# Design review: a nanobody against an anti-sigma factor antagonist

The target was an anti-sigma factor antagonist from Stappiaceae, and the site was a largely helical surface edged by loops.

Target sequence: MADAAHLTIDDETVDGIRIICPKGKLETLSAKDFEAHLKSAAQESDSSLLIDMSGVDYVTSFGLRSLLIITKQIAPAGRKLILFGVNPSVHEVLKISGFLKILSVVEGRDDALAEIRG

Starting nanobody: EVQLVESGGGLVQPGGSLTLSCAASGFTLSRYFVAWYRQAPGKKRELVAGIFEVDDTYYMDSVKGRFTISRDNAKNSVYLQMNSLRAEDTAVYYCAAVDLRGPPILSYWGQGTLVTVSS

Modelled complex:
Amino acid sequence: MADAAHLTIDDETVDGIRIICPKGKLETLSAKDFEAHLKSAAQESDSSLLIDMSGVDYVTSFGLRSLLIITKQIAPAGRKLILFGVNPSVHEVLKISGFLKILSVVEGRDDALAEIRG
Amino acid sequence: EVQLVESGGGLVQPGGSLTLSCAASGFTLSRYFVAWYRQAPGKKRELVAGIFEVDDTYYMDSVKGRFTISRDNAKNSVYLQMNSLRAEDTAVYYCAAVDLRGPPILSYWGQGTLVTVSS
């Protein structure tokens, strides 16, 4: 029996800013759920979105695609999608693919909040 | 041997067109995120266009509508059709295949092909 890939998402709101907290793997099956969650979050607020990646073990091409879709969807309104807490494995994926220069990636939660306020 | 080879670069006038080709040998491109990157003198390498395993595409904003990336699995190749070329498109263009399905992360890079847009 193959192990099921699990992704859980627990959101927070800090000073009106939505922080999306996925835990697990952003891969073929879970990326669809993640993308739908992000689209819903983008519709429920006019603010930028933060993603706490500290619980994300790794990201596949499907997960990267989802992040790009939402980043581009909210950019016309001046909104940003900001990732923080990215582990070395996920960081390597972003670096090799060239997505570090496209996505907003910062070290920690306070850095991400400052980015939105600055 | 595993190789990724770019071709199709050259000198072209502003407003002109070029087709870049990226052919793989020794491995199957259809299982990879395949992308074109470019590096102009004195600048950092940037992602220009990419094609995912499921044929969804990405384009940087400045090339959207002018460039088209495509995959031909029968020829084990990826192409970049570049139309309405501008001086700022001048760069060395690199093709890369990146296995983004999970660790370990594997990537293959070509040696680059020069595109010069000049009157």

On the target, Leu64, Leu68, Val93, Ile96, Phe99 and Ile102 formed a hydrophobic patch, accompanied by Tyr58, Thr60, Ser61, Arg65, Lys72 and Ser97. Numbering is sequential along each chain and follows no antibody scheme.

All structures and outcomes here were computed predictions, and real binding may differ. Each mutant was built on, and compared with, the best design so far, called the template.

## 1. Val34 to Met

In the nanobody's CDR1, Val34, which had no steady contact with the target, became Met. Predicted binding was weaker, and no reliable complex emerged. The contacts did not explain the loss.

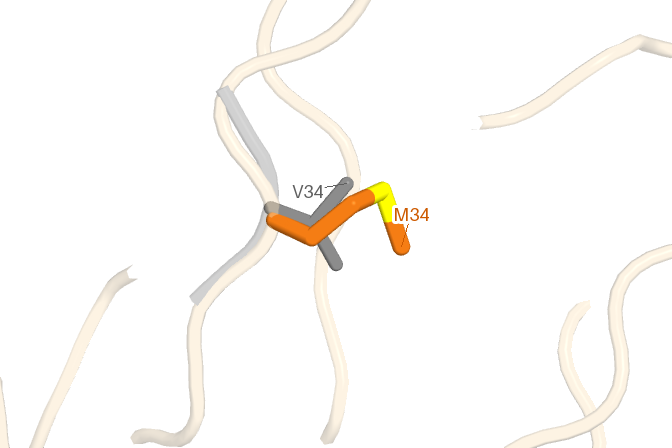
Val34 to Met, with the old side chain gray and the new one orange; target residues, blue when drawn, are too distant to appear. These views use one predicted model apiece and draw its polar contacts as dashes; the text goes by what most predictions agree on, which may be fewer bonds.

## 2. Glu53 to Leu

Glu53 in CDR2, hydrogen-bonded to target Ser61, was replaced by Leu. The mutant ranked far lower, and its placement was uncertain. A leucine side chain cannot hydrogen-bond, so the loss of this polar link was a likely cause.

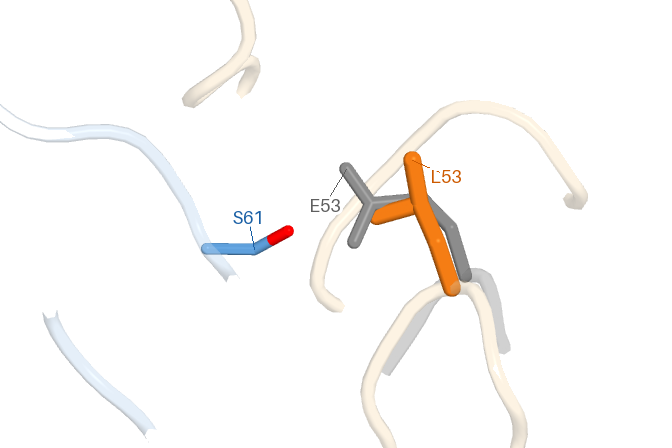
Glu53 to Leu beside target Ser61.

## 3. Leu100 to Tyr and Arg101 to Asn

Both replacements lay in CDR3. Leu100 had packed against target Ser61 and Leu64 and shared a backbone hydrogen bond with Ser61, while Arg101 only grazed target Tyr58 and Thr60. The pair came out behind in the prediction. With no dependable structure, this mutant alone could not separate their effects.

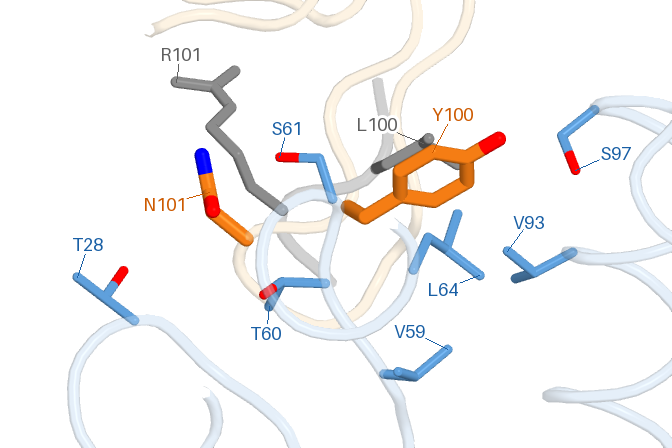
Leu100 to Tyr and Arg101 to Asn near target Thr60, Ser61, Leu64 and Val93.

## 4. Val54 to Phe and Arg101 to Tyr

Aromatic rings replaced CDR2's Val54, which rested on target Phe62, and the lightly engaged Arg101. Predicted binding was greatly reduced, with no clear binding arrangement. Added bulk may have crowded the interface, though neither replacement was tested alone.

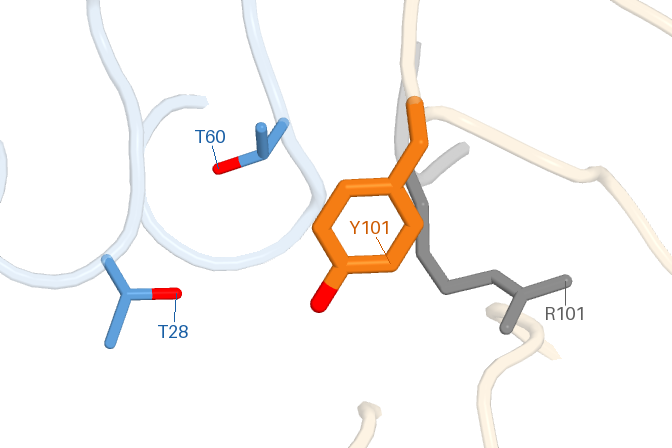
Arg101 to Tyr near target Thr28 and Thr60.

## 5. Leu100 to Tyr

Leu100, lying against target Ser61 and Leu64, became Tyr on its own. This was predicted to impair binding. The tyrosine reached target Thr60, Ser61, Leu64 and Val93, but the backbone bond to Ser61 was gone. Despite touching more residues, the large ring probably fitted less well than a compact aliphatic group.

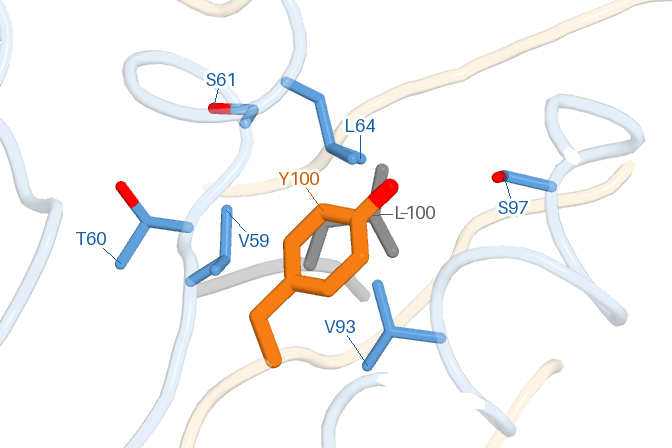
Leu100 to Tyr among target Thr60, Ser61, Leu64 and Val93.

## 6. Phe33 to His and Gly102 to Thr

Phe33 in CDR1 had leaned on target Phe99, and Gly102 in CDR3 had brushed target Tyr58 and Thr60. With both replaced, predicted binding was essentially unchanged, and the template was kept.

His33 made only glancing contacts, and Thr102 no steady ones. Binder Tyr37 moved its hydrogen bond from the backbone of target Ser97 to that of Gly98, while binder Tyr58 engaged target Ser97 and Phe99. These adjustments may have offset the lost packing.

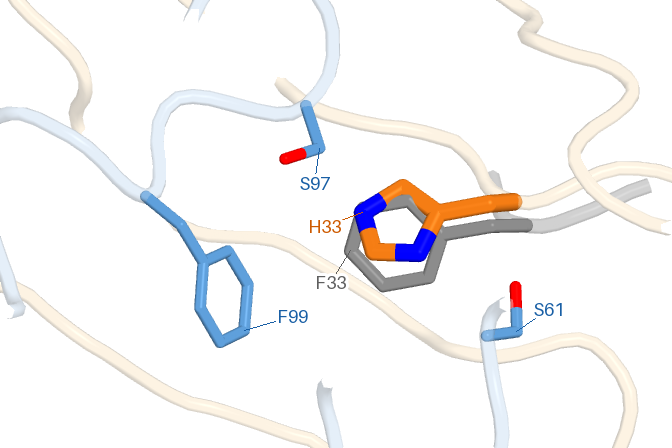
Phe33 to His near target Ser61, Ser97 and Phe99.

## 7. Asp56 to Gln and Pro103 to Ile

Asp56 in CDR2 had formed a salt bridge with target Arg65, and Pro103 in CDR3 had lain against target Tyr58. The double mutant came out far behind in the prediction and could not be placed reliably. Removing the charge opposite Arg65 was a plausible cause, although losing proline's rigidity may also have mattered.

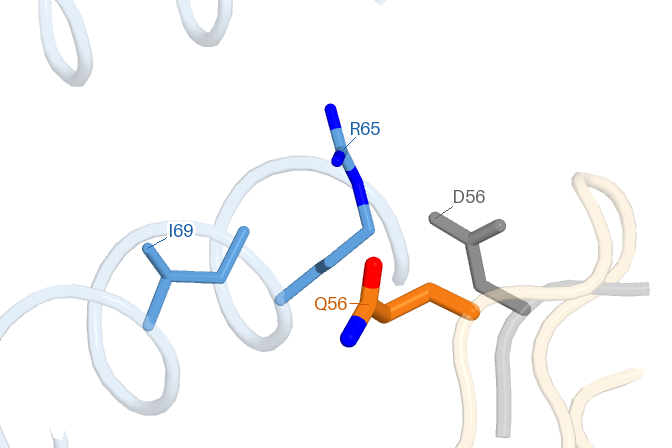
Asp56 to Gln beside target Arg65 and Ile69.

## 8. Leu100 to Val

Leu100, in contact with target Ser61 and Leu64, was shortened to Val. The mutant ranked about level with the template and was not adopted. Valine touched target Thr60, Ser61 and Val93 without the backbone bond, and binder Phe33 gained contact with target Ser97. A smaller hydrophobic group apparently sufficed.

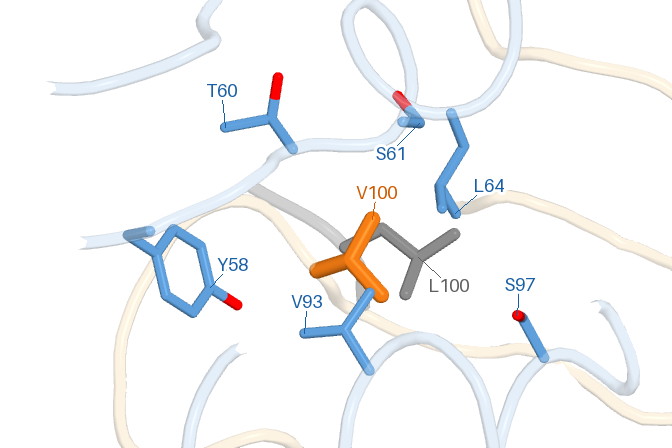
Leu100 to Val among target Thr60, Ser61, Leu64 and Val93.

## 9. Phe52 to Asn and Leu100 to Gln

Polar amides replaced CDR2's Phe52, which bridged target Ser61, Arg65 and Phe99, and Leu100, which met target Ser61 and Leu64. Predicted binding was much weaker, and no trustworthy complex resulted. Amides probably covered this largely nonpolar surface poorly, since burying them costs their hydrogen bonds to water.

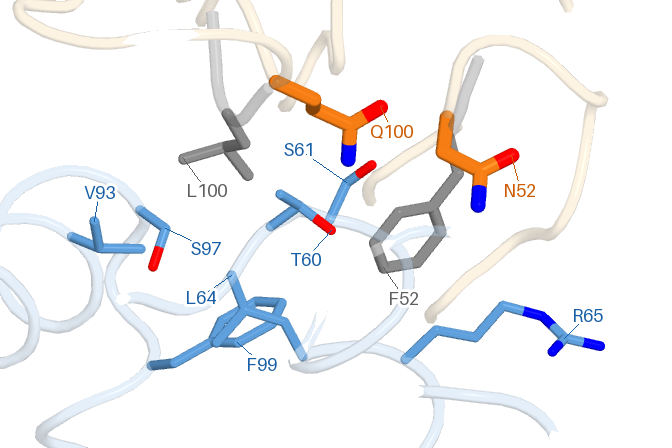
Phe52 to Asn and Leu100 to Gln, laid onto the template's pose, near target Ser61, Leu64, Arg65 and Phe99.

## 10. Val98 to Leu and Pro103 to Arg

In CDR3, Val98 had touched target Ile96, and Pro103 target Tyr58. The replacements were predicted to improve binding, and both entered the template. Leu98 reached target Ser97 as well as Ile96, while Arg103 hydrogen-bonded to target Ser89 and the backbone of Asp57. The longer hydrophobic reach, the new polar links or both could have supplied the gain.

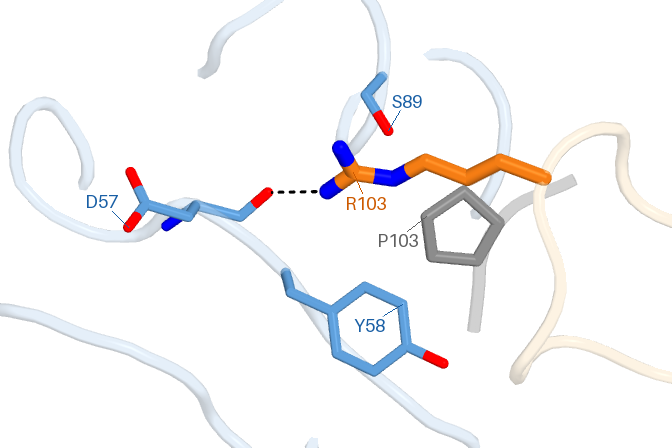
Pro103 to Arg near target Asp57, Tyr58 and Ser89.

## 11. Val54 to Thr and Arg103 to Leu

Val54, against target Phe62, became the similarly sized Thr, and Arg103, bonded to target Asp57 and Ser89, became Leu. This mutant ranked higher and became the template.

Thr54 contacted target Phe62 and Arg65, and Leu103 traded the hydrogen bonds for packing against target Tyr58. Binder Phe52 added target Leu64 and Leu68, and the backbone of binder Leu100 bonded to target Tyr58. Closer seating of both loops may have outweighed the lost bonds, but neither replacement could be credited alone.

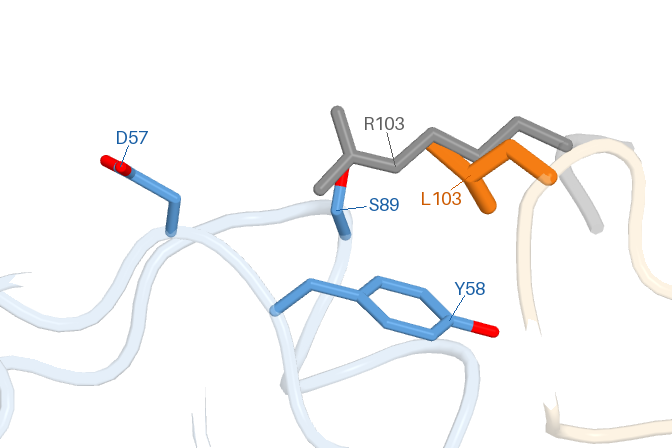
Arg103 to Leu near target Asp57, Tyr58 and Ser89.

## 12. Leu100 to Asn

Leu100 now lay against target Thr60, Ser61 and Val93, with its backbone bonded to target Tyr58. Replacing it with Asn sharply reduced predicted binding. Asparagine kept the three packing partners and bonded to the Ser61 backbone, but binder Gly102 and Leu103 both lost hold of target Tyr58. As Asn and Leu are close in size, polarity was the likely problem.

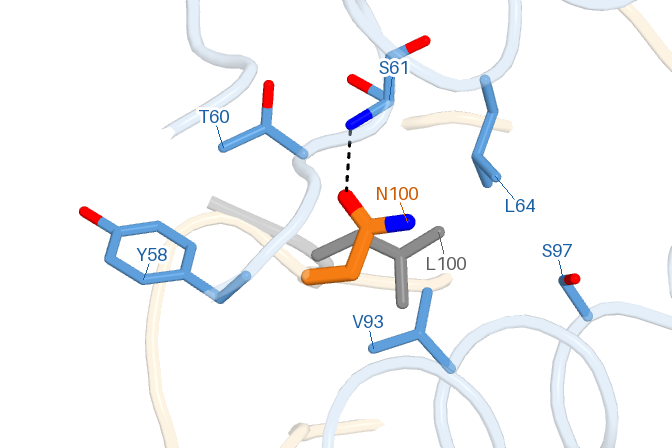
Leu100 to Asn among target Tyr58, Thr60, Ser61 and Val93.

## 13. Thr54 to Trp and Asp56 to Trp

Tryptophans replaced Thr54, which touched target Phe62 and Arg65, and Asp56, the salt-bridge partner of Arg65. The mutant ranked lower. The rings additionally reached target Ser61, Leu68 and Ile69, but the salt bridge vanished and binder Phe52 lost target Arg65 and Leu68. The extra coverage seemingly came at the expense of better interactions.

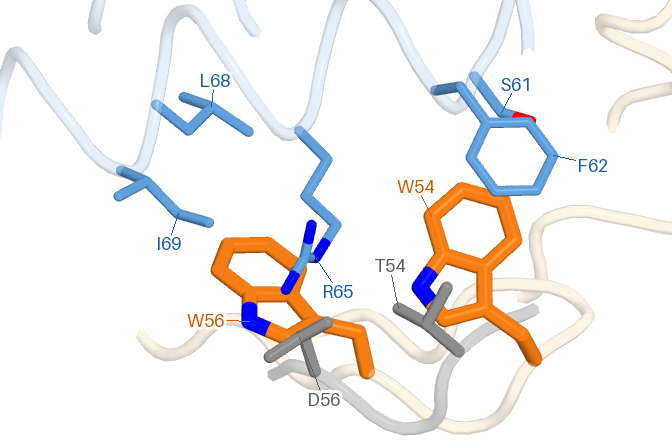
Thr54 to Trp and Asp56 to Trp near target Phe62, Arg65, Leu68 and Ile69.

## 14. Phe52 to Tyr and Gly102 to Ile

Phe52 had nestled among target Ser61, Leu64, Arg65, Leu68 and Phe99, and the backbone of Gly102 had bonded to target Tyr58. The replacements were predicted to impair binding severely, leaving the geometry uncertain. A buried hydroxyl at 52 or a bulky, less flexible residue at 102 could have been responsible.

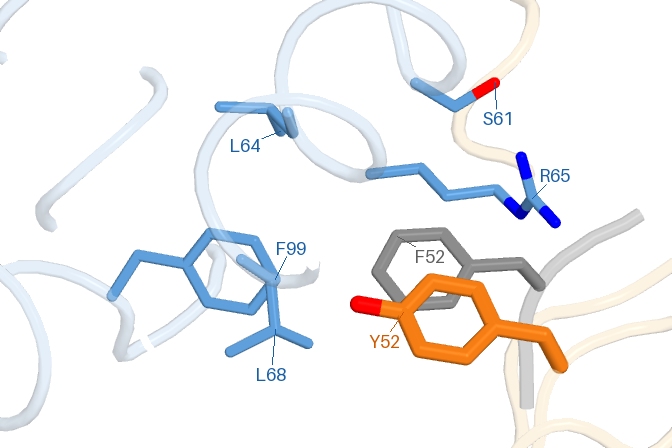
Phe52 to Tyr among target Ser61, Leu64, Arg65, Leu68 and Phe99.

## 15. Phe52 to Glu and Thr54 to Trp

Phe52, in those same surroundings, became Glu, while Thr54, beside target Phe62 and Arg65, became Trp. The mutant ranked far lower and had no convincing placement. Even with Arg65 nearby, a charge probably suited the target's leucines and Phe99 badly, and the tryptophan may have added crowding.

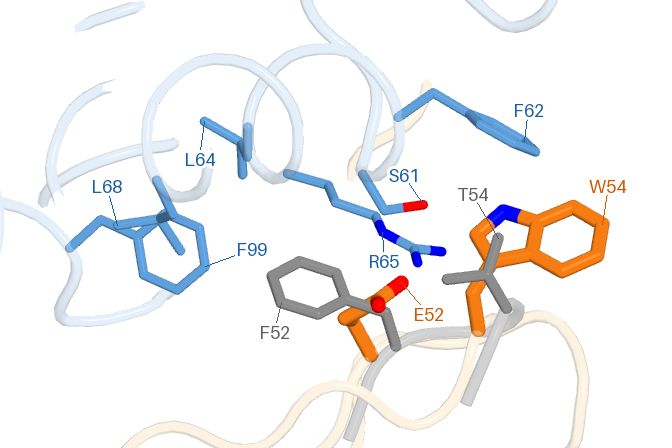
Phe52 to Glu and Thr54 to Trp near target Phe62, Leu64, Arg65, Leu68 and Phe99.

## 16. Leu100 to Gln and Arg101 to Tyr

Leu100 had packed against target Thr60, Ser61 and Val93, while Arg101 skimmed target Tyr58 and Thr60. After both replacements, predicted binding was far weaker. Gln100 made only a backbone bond with target Ser61, and Tyr101 rested on target Tyr58. Binder Phe52 lost target Ser61 and Phe99, and binder Thr54 lost target Phe62. This fitted a need for hydrophobicity at 100, though Tyr101 may have contributed.

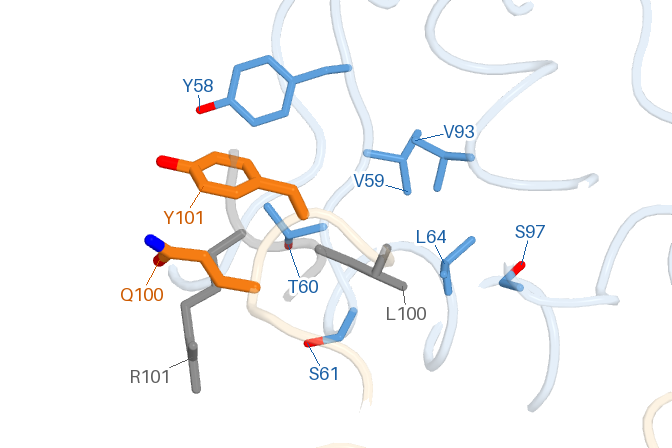
Leu100 to Gln and Arg101 to Tyr near target Tyr58, Thr60, Ser61 and Val93.

## 17. Phe33 to Ile

Phe33, against target Phe99, was replaced by Ile. The mutant came out ahead in the prediction and became the template. Ile33 touched target Ser61 instead. Binder Tyr37 exchanged its bond to target Ser97 for bonds to the backbones of Ile96 and Gly98, and binder Tyr58 took over the Ser97 backbone. Although binder Leu47 lost target Phe99, the smaller side chain may have let both tyrosines settle more favorably.

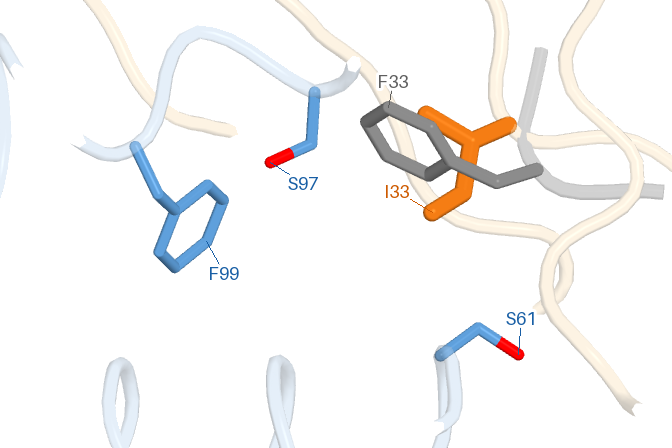
Phe33 to Ile near target Ser61, Ser97 and Phe99.

## The final design

The best design was mutant 17, which carried Phe33 to Ile, Val54 to Thr, Val98 to Leu and Pro103 to Leu (by way of Arg). It ranked far higher than the starting nanobody, and its interface was predicted with confidence.

Final sequence: EVQLVESGGGLVQPGGSLTLSCAASGFTLSRYIVAWYRQAPGKKRELVAGIFETDDTYYMDSVKGRFTISRDNAKNSVYLQMNSLRAEDTAVYYCAALDLRGLPILSYWGQGTLVTVSS

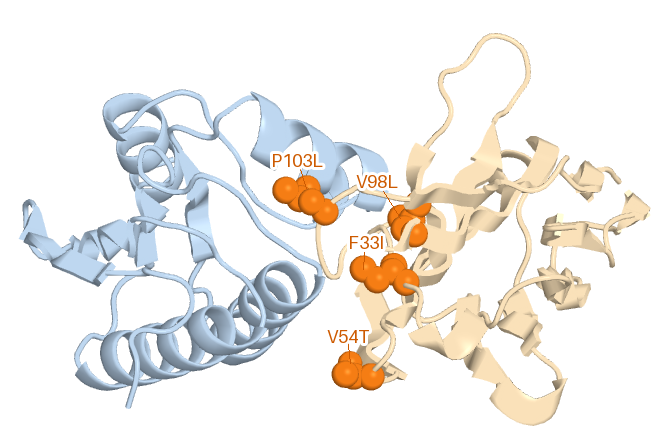
The final complex, with the target pale blue, the binder pale orange and side chains that differ from the start as orange spheres.

## What this target wanted from a binder

The predictions favored a hydrophobic center on the binder: Phe52 against target Leu64, Leu68 and Phe99, and Leu or Val at 100 beside target Ser61. Aliphatic residues extended it, with Ile33 on target Ser61, Leu98 and Ile105 around target Ile96, and Leu103 on target Tyr58. Of the retained replacements, only Ile33 was tested alone.

The favored polar contacts ran from binder Glu53 to target Ser61, from a small Thr54 and an acidic Asp56 to target Arg65, and from binder Tyr37 and Tyr58 to the target backbone between Ile96 and Gly98.

The predictions disfavored Met at binder position 34, Leu at 53, and Asn or Tyr at 100. With less certainty, because the replacements came in pairs, they also argued against polar groups at 52, large rings at 54, Gln at 100 and losing the charge at 56.